Mutations in a nanobody against a DUF503 domain-containing protein

The target was a DUF503 domain-containing protein from Proteinivoraceae.

Target sequence: MKILYIELTIHIFECDNLKRKRNIANSMAAKLKNKFNVSVAQKHDKLLNSFILGLAMVSTEYKLLIKHKEIILNFLEQLEYPIEIVEIHSEII

Starting nanobody (VHH), numbered sequentially along the chain: QVQLVETGGGLVQAGGSLRLSCAASGNSISNYNMGWYRQAPGKQRELVAAIYRRGYIKYADSVQGRFTISRDNAKNAVYLQMNSLTPEDTAVYFCNAAPPYRRLGDDSESYWGQGTQVTVSS

The two are predicted to dock like this:
Amino acid sequence: MKILYIELTIHIFECDNLKRKRNIANSMAAKLKNKFNVSVAQKHDKLLNSFILGLAMVSTEYKLLIKHKEIILNFLEQLEYPIEIVEIHSEII
Amino acid sequence: QVQLVETGGGLVQAGGSLRLSCAASGNSISNYNMGWYRQAPGKQRELVAAIYRRGYIKYADSVQGRFTISRDNAKNAVYLQMNSLTPEDTAVYFCNAAPPYRRLGDDSESYWGQGTQVTVSS
Repeated sequence: MKILYIELTIHIFECDNLKRKRNIANSMAAKLKNKFNVSVAQKHDKLLNSFILGLAMVSTEYKLLIKHKEIILNFLEQLEYPIEIVEIHSEII
Repeated sequence: QVQLVETGGGLVQAGGSLRLSCAASGNSISNYNMGWYRQAPGKQRELVAAIYRRGYIKYADSVQGRFTISRDNAKNAVYLQMNSLTPEDTAVYFCNAAPPYRRLGDDSESYWGQGTQVTVSS
């Protein structure tokens, strides 16, 4: 069994409200879970305009995980949130 | 596929200014995250400044307030204005380009220029 892990640091433009930050983060997590068979978690700090999004996918095939990494990242970049993905860390364990 | 060429390096006295340019060819950079990295002798390459495709800008703490990154998508170019230079800024400066879902600064997921030398004398 192999596990794809992707961790993203996300900046939200013009966000000065923790509730708005959490609403965007929750919405992004829901879209990921609806589109892909993934586990999604969020990590929030004190910053009003930044959060960390983590996701994981399991497969028996390494090649499928590499393909899904590409598809998932492209999906996230096309979402219409006022965000920038400023760090991307991934590995297949 | 993108090729990057840095220009504007040289020798400058402490307190002086330089403007680095990064010309891109082979593809438009309008959808790319762009960055300037530097490497001093015996040190690891480090991020200096980044400008992301949607406009987020990030600076290393050591250059905040002195350096300004900018981009001109019409000229397919990225710039680094360096003011108040000190000898600690002496390094080879590299331009870096990453597609939106690729990691900026990664040797396998991004494109590098050949670098331009910046030397700051006391």

All complexes were modeled, and the binding outcomes drawn from them were predictions rather than measurements.

The first variant carried Y56A in the binder's CDR2. Y56 lay against target H11, F13, E84 and V86, and its backbone hydrogen-bonded to E84. Predicted binding was reduced relative to the starting design. The alanine variant could not be placed reliably on the target, but the likely cost was the loss of a ring that had covered a broad patch of strand and loop.

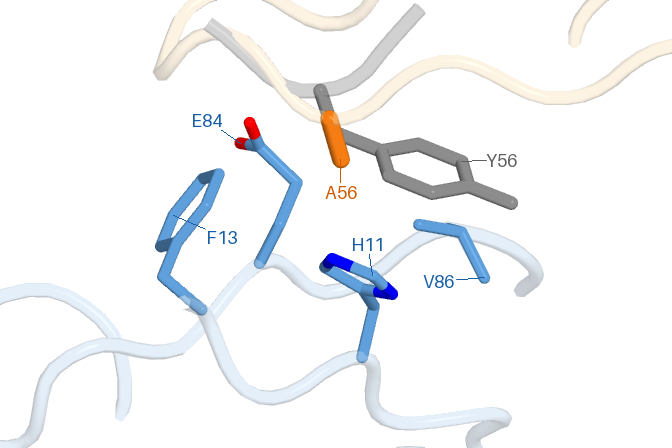
Binder mutation Y56A, with the old side chain in gray, the new one in orange, and target H11, F13, E84 and V86 in blue. Only one of the repeated predictions is pictured each time, with dashes for its possible hydrogen bonds; some don't hold up in repeat predictions, and the text doesn't count them.

Y56I, also made from the starting design, put a branched aliphatic side chain in place of the same ring over target H11, F13, E84 and V86. Predicted affinity was much lower, and no dependable pose emerged. Since isoleucine fared worse than alanine, hydrophobic bulk alone seemed insufficient here, and the flat shape of tyrosine probably mattered.

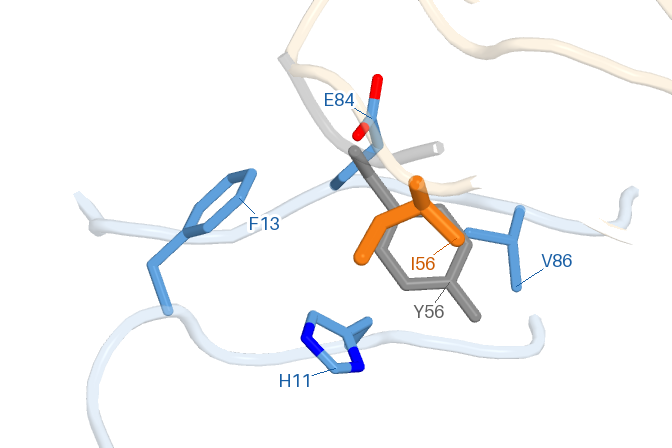
Binder mutation Y56I beside target H11, F13, E84 and V86.

Y52A shortened another CDR2 tyrosine, which rested on target E84 and V86 and hydrogen-bonded to the V86 backbone. The variant underperformed the starting design by a wide margin in silico. Its binding mode was uncertain. Alanine has neither the ring nor the hydroxyl, so it presumably gave up both the packing and the polar link to the target strand.

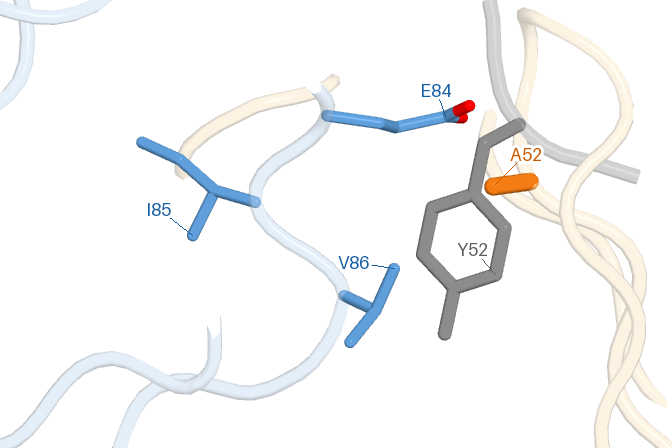
Binder mutation Y52A with target E84, I85 and V86.

In CDR3, Y101W enlarged an aromatic residue that sat against L73, N74 and E77 of a target helix. Predicted binding was improved, and this variant became the best design so far. W101 kept the packing with target L73 and N74 and exchanged E77 for E70, while binder R103 gained contact with target I88. The larger indole may have fitted the helix surface better and settled the neighboring part of the loop.

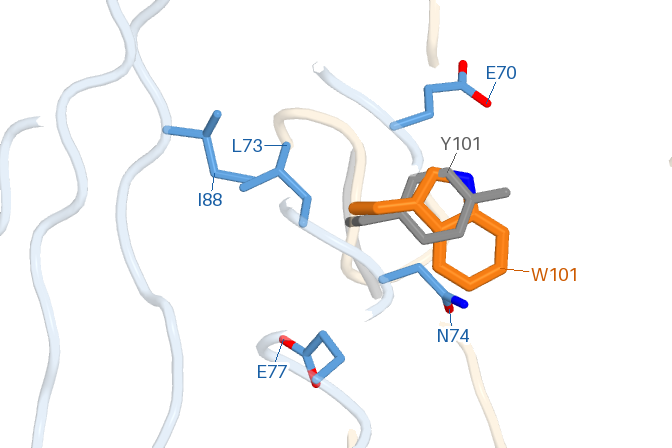
Binder mutation Y101W with target E70, L73, N74, E77 and I88.

With W101 carried forward, P100I replaced the adjacent CDR3 proline, which leaned on target E77. The predicted effect was negative, so proline stayed. I100 touched the same glutamate and found no new partner. The contacts did not explain the decline, although removing proline could have altered the shape of the loop.

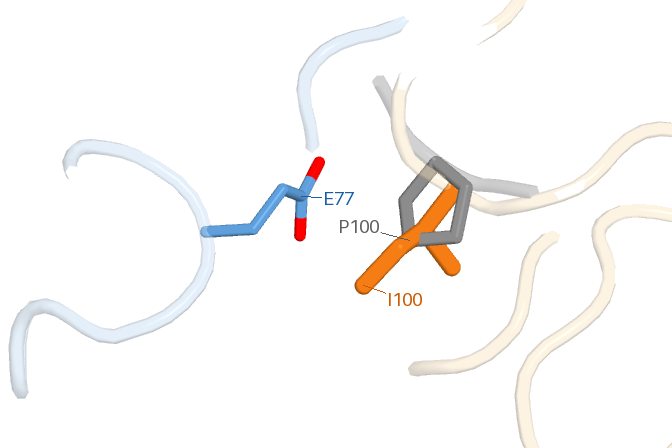
Binder mutation P100I next to target E77.

R103Y changed the CDR3 arginine that had come to rest against target I88. Predicted affinity fell far below that of the best design so far. Yet Y103 retained the I88 contact and added hydrogen bonds to target K69 and S90, so the contacts offered no explanation. Losing a positive charge near a glutamate-rich surface was one possible cause.

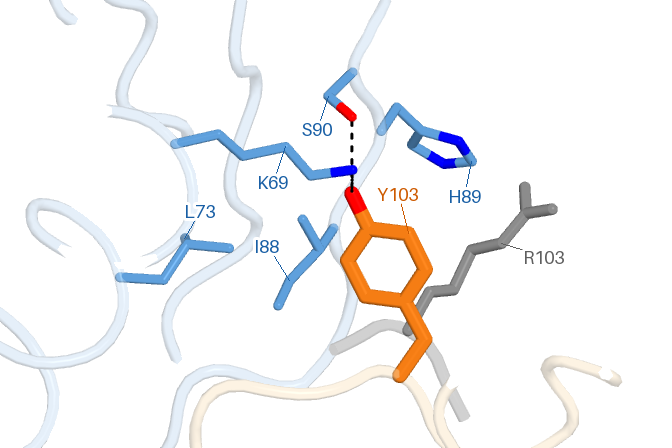
Binder mutation R103Y with target K69, L73, I88, H89 and S90.

The next variant combined P100H, R102Y and R103L in CDR3. Binder P100 had contacted target E77, R102 had formed a salt bridge with target E70, and R103 had lain against target I88. Predicted binding was sharply reduced, and the model gave no trustworthy arrangement of the complex. Removing both arginines may have weakened attraction to the acidic helix, but the individual effects could not be separated.

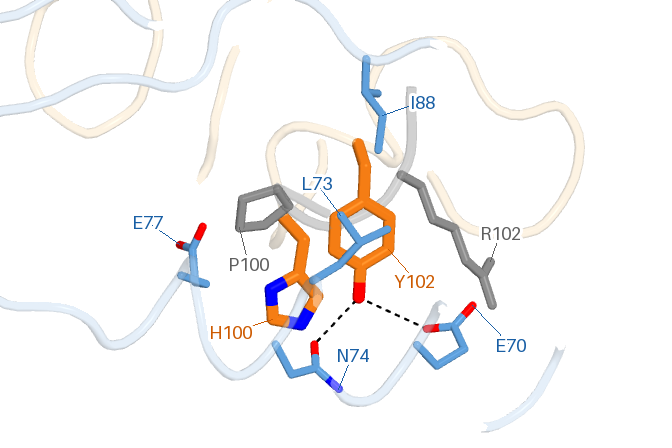
Binder mutations R102Y and P100H with target E70, L73, N74, E77 and I88.

R54G and Y56D in CDR2 were tried together with E109S in CDR3. Binder R54 had packed against target F13 and E84, hydrogen-bonded to the backbones of E77 and I83, and formed a salt bridge with E77, while its own backbone bonded to E84. Binder Y56 had covered the patch around target F13 and V86, and E109 had paired with target K69. The predicted effect was strongly negative, with no reliable pose. Any of these losses could have contributed, as could placing an aspartate near target E84.

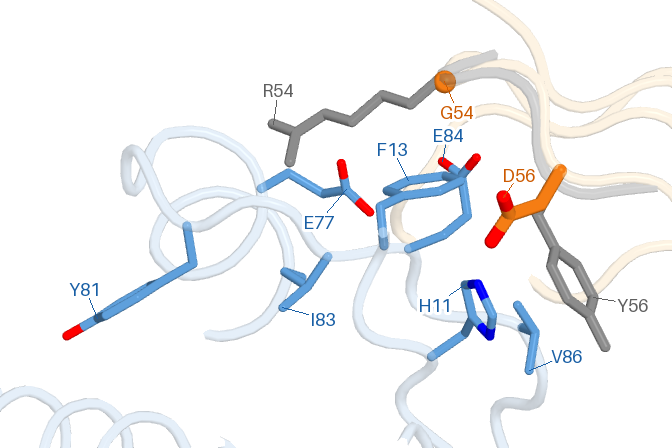
Binder mutations R54G and Y56D, laid onto the earlier design's pose, with target H11, F13, E77, Y81, I83, E84 and V86.

R54V changed only the CDR2 arginine that ran past target F13 and E84 to bond with E77 and I83. This variant heavily underperformed the Y101W design in silico, and its contacts could not be assigned. Valine is short and uncharged, so it probably lacked the reach to span this site, and its side chain had no donor for the target's backbone carbonyls.

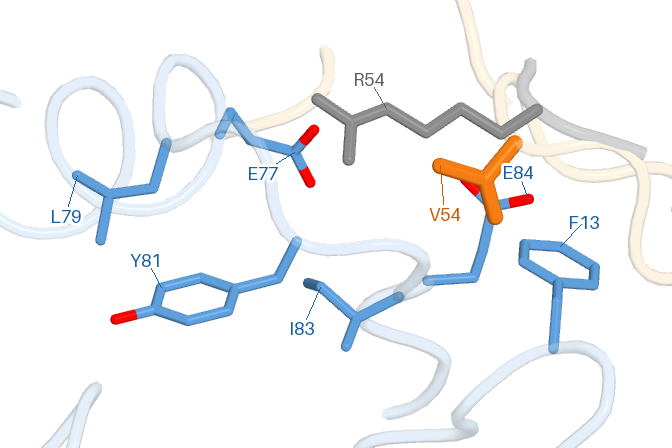
Binder mutation R54V, overlaid on the earlier design's pose, with target F13, E77, L79, Y81, I83 and E84.

G55E and Y56A in CDR2 were combined with W101V in CDR3. The backbones of binder G55 and Y56 had bonded to target E84, the Y56 ring had covered target H11, F13, E84 and V86, and W101 had rested on target E70, L73 and N74. Predicted affinity dropped steeply, and the placement of the nanobody was uncertain. Y56A had already been unfavorable alone. Removing the indole and adding an acid near target E84 may have compounded that loss.

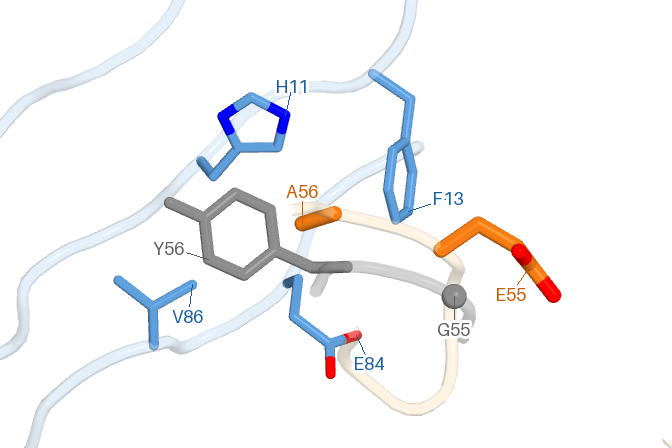
Binder mutations Y56A and G55E with target H11, F13, E84 and V86.

Y52K introduced a positive charge in place of the CDR2 tyrosine that contacted target E84 and V86 and bonded to the V86 backbone. Predicted binding was greatly reduced, and no convincing pose was found. Together with Y52A, this suggested that the position depended on tyrosine's ring or hydroxyl, and that a charge complementary to the nearby glutamates was no substitute.

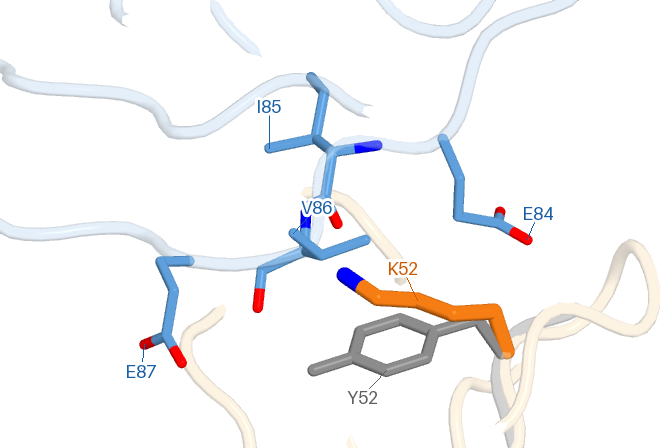
Binder mutation Y52K, placed on the earlier design's pose, with target E84, I85, V86 and E87.

R54E reversed the charge of the binder residue that paired with target E77, bonded to the E77 and I83 backbones, and lay along F13 and E84. The result was a large fall in predicted affinity, without a dependable model of the complex. A carboxylate cannot donate hydrogen bonds to carbonyls and would probably be repelled by target E77 and E84.

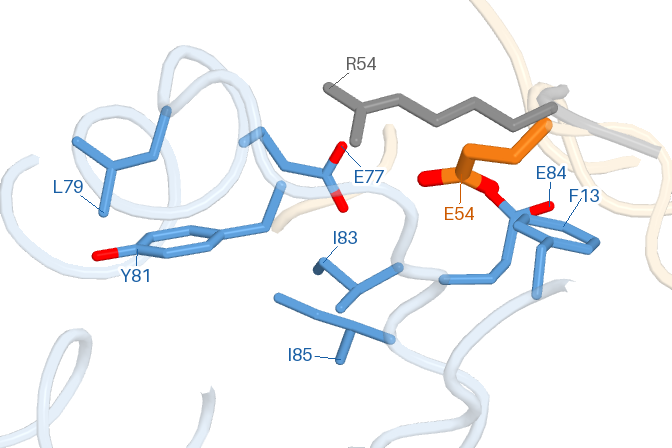
Binder mutation R54E, laid onto the earlier design's pose, with target F13, E77, L79, Y81, I83, E84 and I85.

R53K, R54I and P100L altered binder residues that all met target E77. In CDR2, both arginines had formed salt bridges with it and bonded to its backbone, with R54 also reaching target F13, I83 and E84. P100 had touched it from CDR3. The combination underperformed severely in silico and left the pose unresolved. R54I resembled the unfavorable R54V and was a plausible cause, though it was not tested alone.

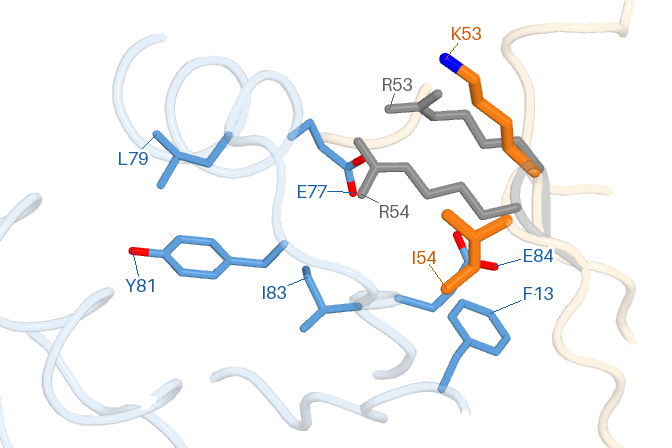
Binder mutations R54I and R53K, overlaid on the earlier design's pose, with target F13, E77, L79, Y81, I83 and E84.

R54K, P100V and R102G were then made together, still on the Y101W design. Binder R54 had engaged target F13, E77, I83 and E84, P100 had touched target E77, and R102 had formed a salt bridge with target E70. Predicted affinity was higher, and all three mutations passed into the best design so far. K54 kept the packing with F13 and E84 and the hydrogen bonds to I83 and E84, but lost the links to E77. V100 still met E77, G102 only grazed target I88, and binder R103 lost its contact with I88. Lysine apparently preserved the long, positive side chain that position 54 favored. The contacts did not account for the gain, and no single mutation could be credited, although glycine may have let CDR3 relax.

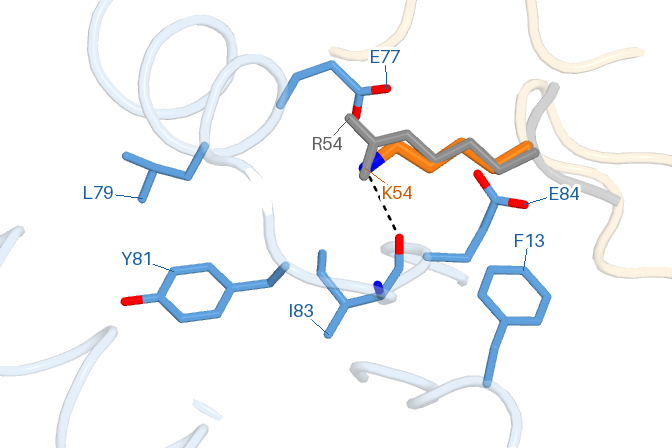
Binder mutation R54K with target F13, E77, L79, Y81, I83 and E84.

On this new background, R53Y replaced the CDR2 arginine that lay against target E77 and formed a salt bridge with it. The predicted effect was large and negative. Y53 made only glancing contact with target E77 and E84, while binder K54 picked up a salt bridge to E77. That replacement evidently did not compensate, which suggested that the reach and charge of R53 were valuable in their own position.

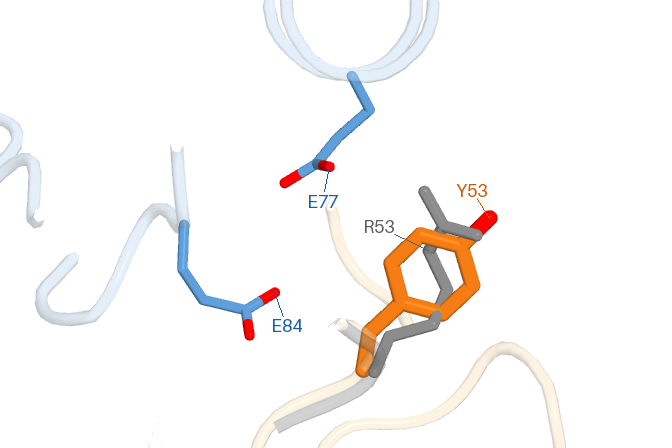
Binder mutation R53Y with target E77 and E84.

N33S shortened a CDR1 residue that only brushed target E84 and I85. The variant outperformed the best design so far in silico and took its place. S33 had no persistent contact with the target. Elsewhere, binder K54 gained a hydrogen bond to the target E77 backbone, V100 reached target L73, and R103 returned to target I88. The benefit was probably indirect, with the smaller side chain leaving room for CDR2 and CDR3 to settle.

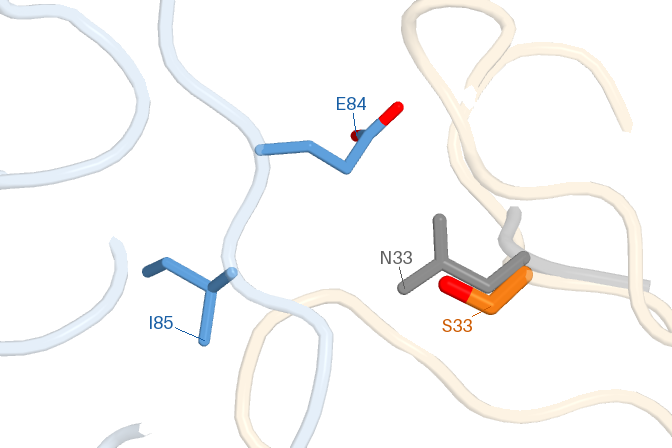
Binder mutation N33S with target E84 and I85.

With S33 retained, Y52N put a small amide in place of the CDR2 ring that sat on target E84 and V86 and bonded to the V86 backbone. Predicted binding was much reduced, and the complex could not be modeled with confidence. Asparagine can form hydrogen bonds, but like alanine and lysine it probably could not reproduce tyrosine's combination of a flat surface and a distant hydroxyl.

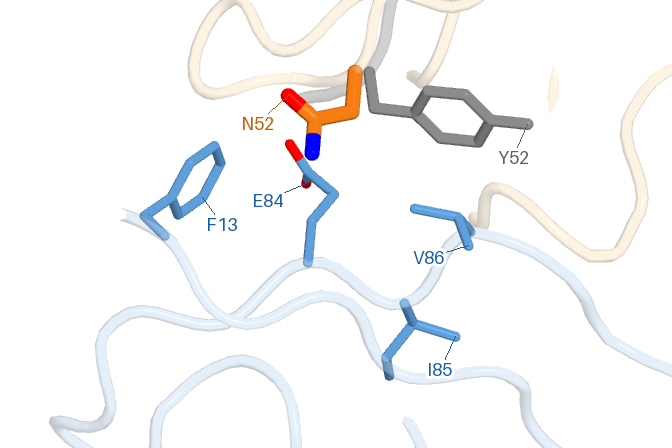
Binder mutation Y52N, placed on the earlier design's pose, with target F13, E84, I85 and V86.

The best design overall carried N33S, R54K, P100V, Y101W and R102G. It far outperformed the starting nanobody in silico, and its interface was modeled with confidence.

Final sequence: QVQLVETGGGLVQAGGSLRLSCAASGNSISNYSMGWYRQAPGKQRELVAAIYRKGYIKYADSVQGRFTISRDNAKNAVYLQMNSLTPEDTAVYFCNAAPVWGRLGDDSESYWGQGTQVTVSS

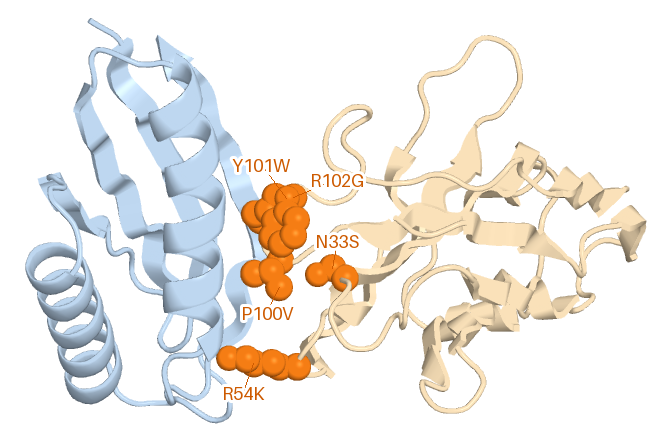
The whole final complex, with the target in pale blue, the binder in pale orange, and side chains that differ from the start as orange spheres.

Taken together, the predictions favored a binder whose CDR2 lay along the target strand around E84, with the backbone of binder residues 53 to 56 hydrogen-bonding to that residue. Tyrosine was preferred at binder position 52, against target E84 and V86, and at 56, where it also covered target H11 and F13. Between them, long positive side chains suited the acidic surface: arginine at 53 for target E77, and lysine or arginine at 54 for the backbones of target E77 and I83. Salt bridges from binder K58 to target E87 and from binder E109 to target K69 persisted, though neither was tested alone.

In CDR3, the predictions favored tryptophan at 101 against target E70, L73 and N74, and arginine over tyrosine at 103 near target I88. Valine at 100 and glycine at 102 were supported only in combination with K54, while a small serine at CDR1 position 33 helped without steady contact of its own. The changes to avoid for predicted binding were replacing either contacting CDR2 tyrosine, removing the positive charge at binder position 53 or 54, and putting isoleucine at 100.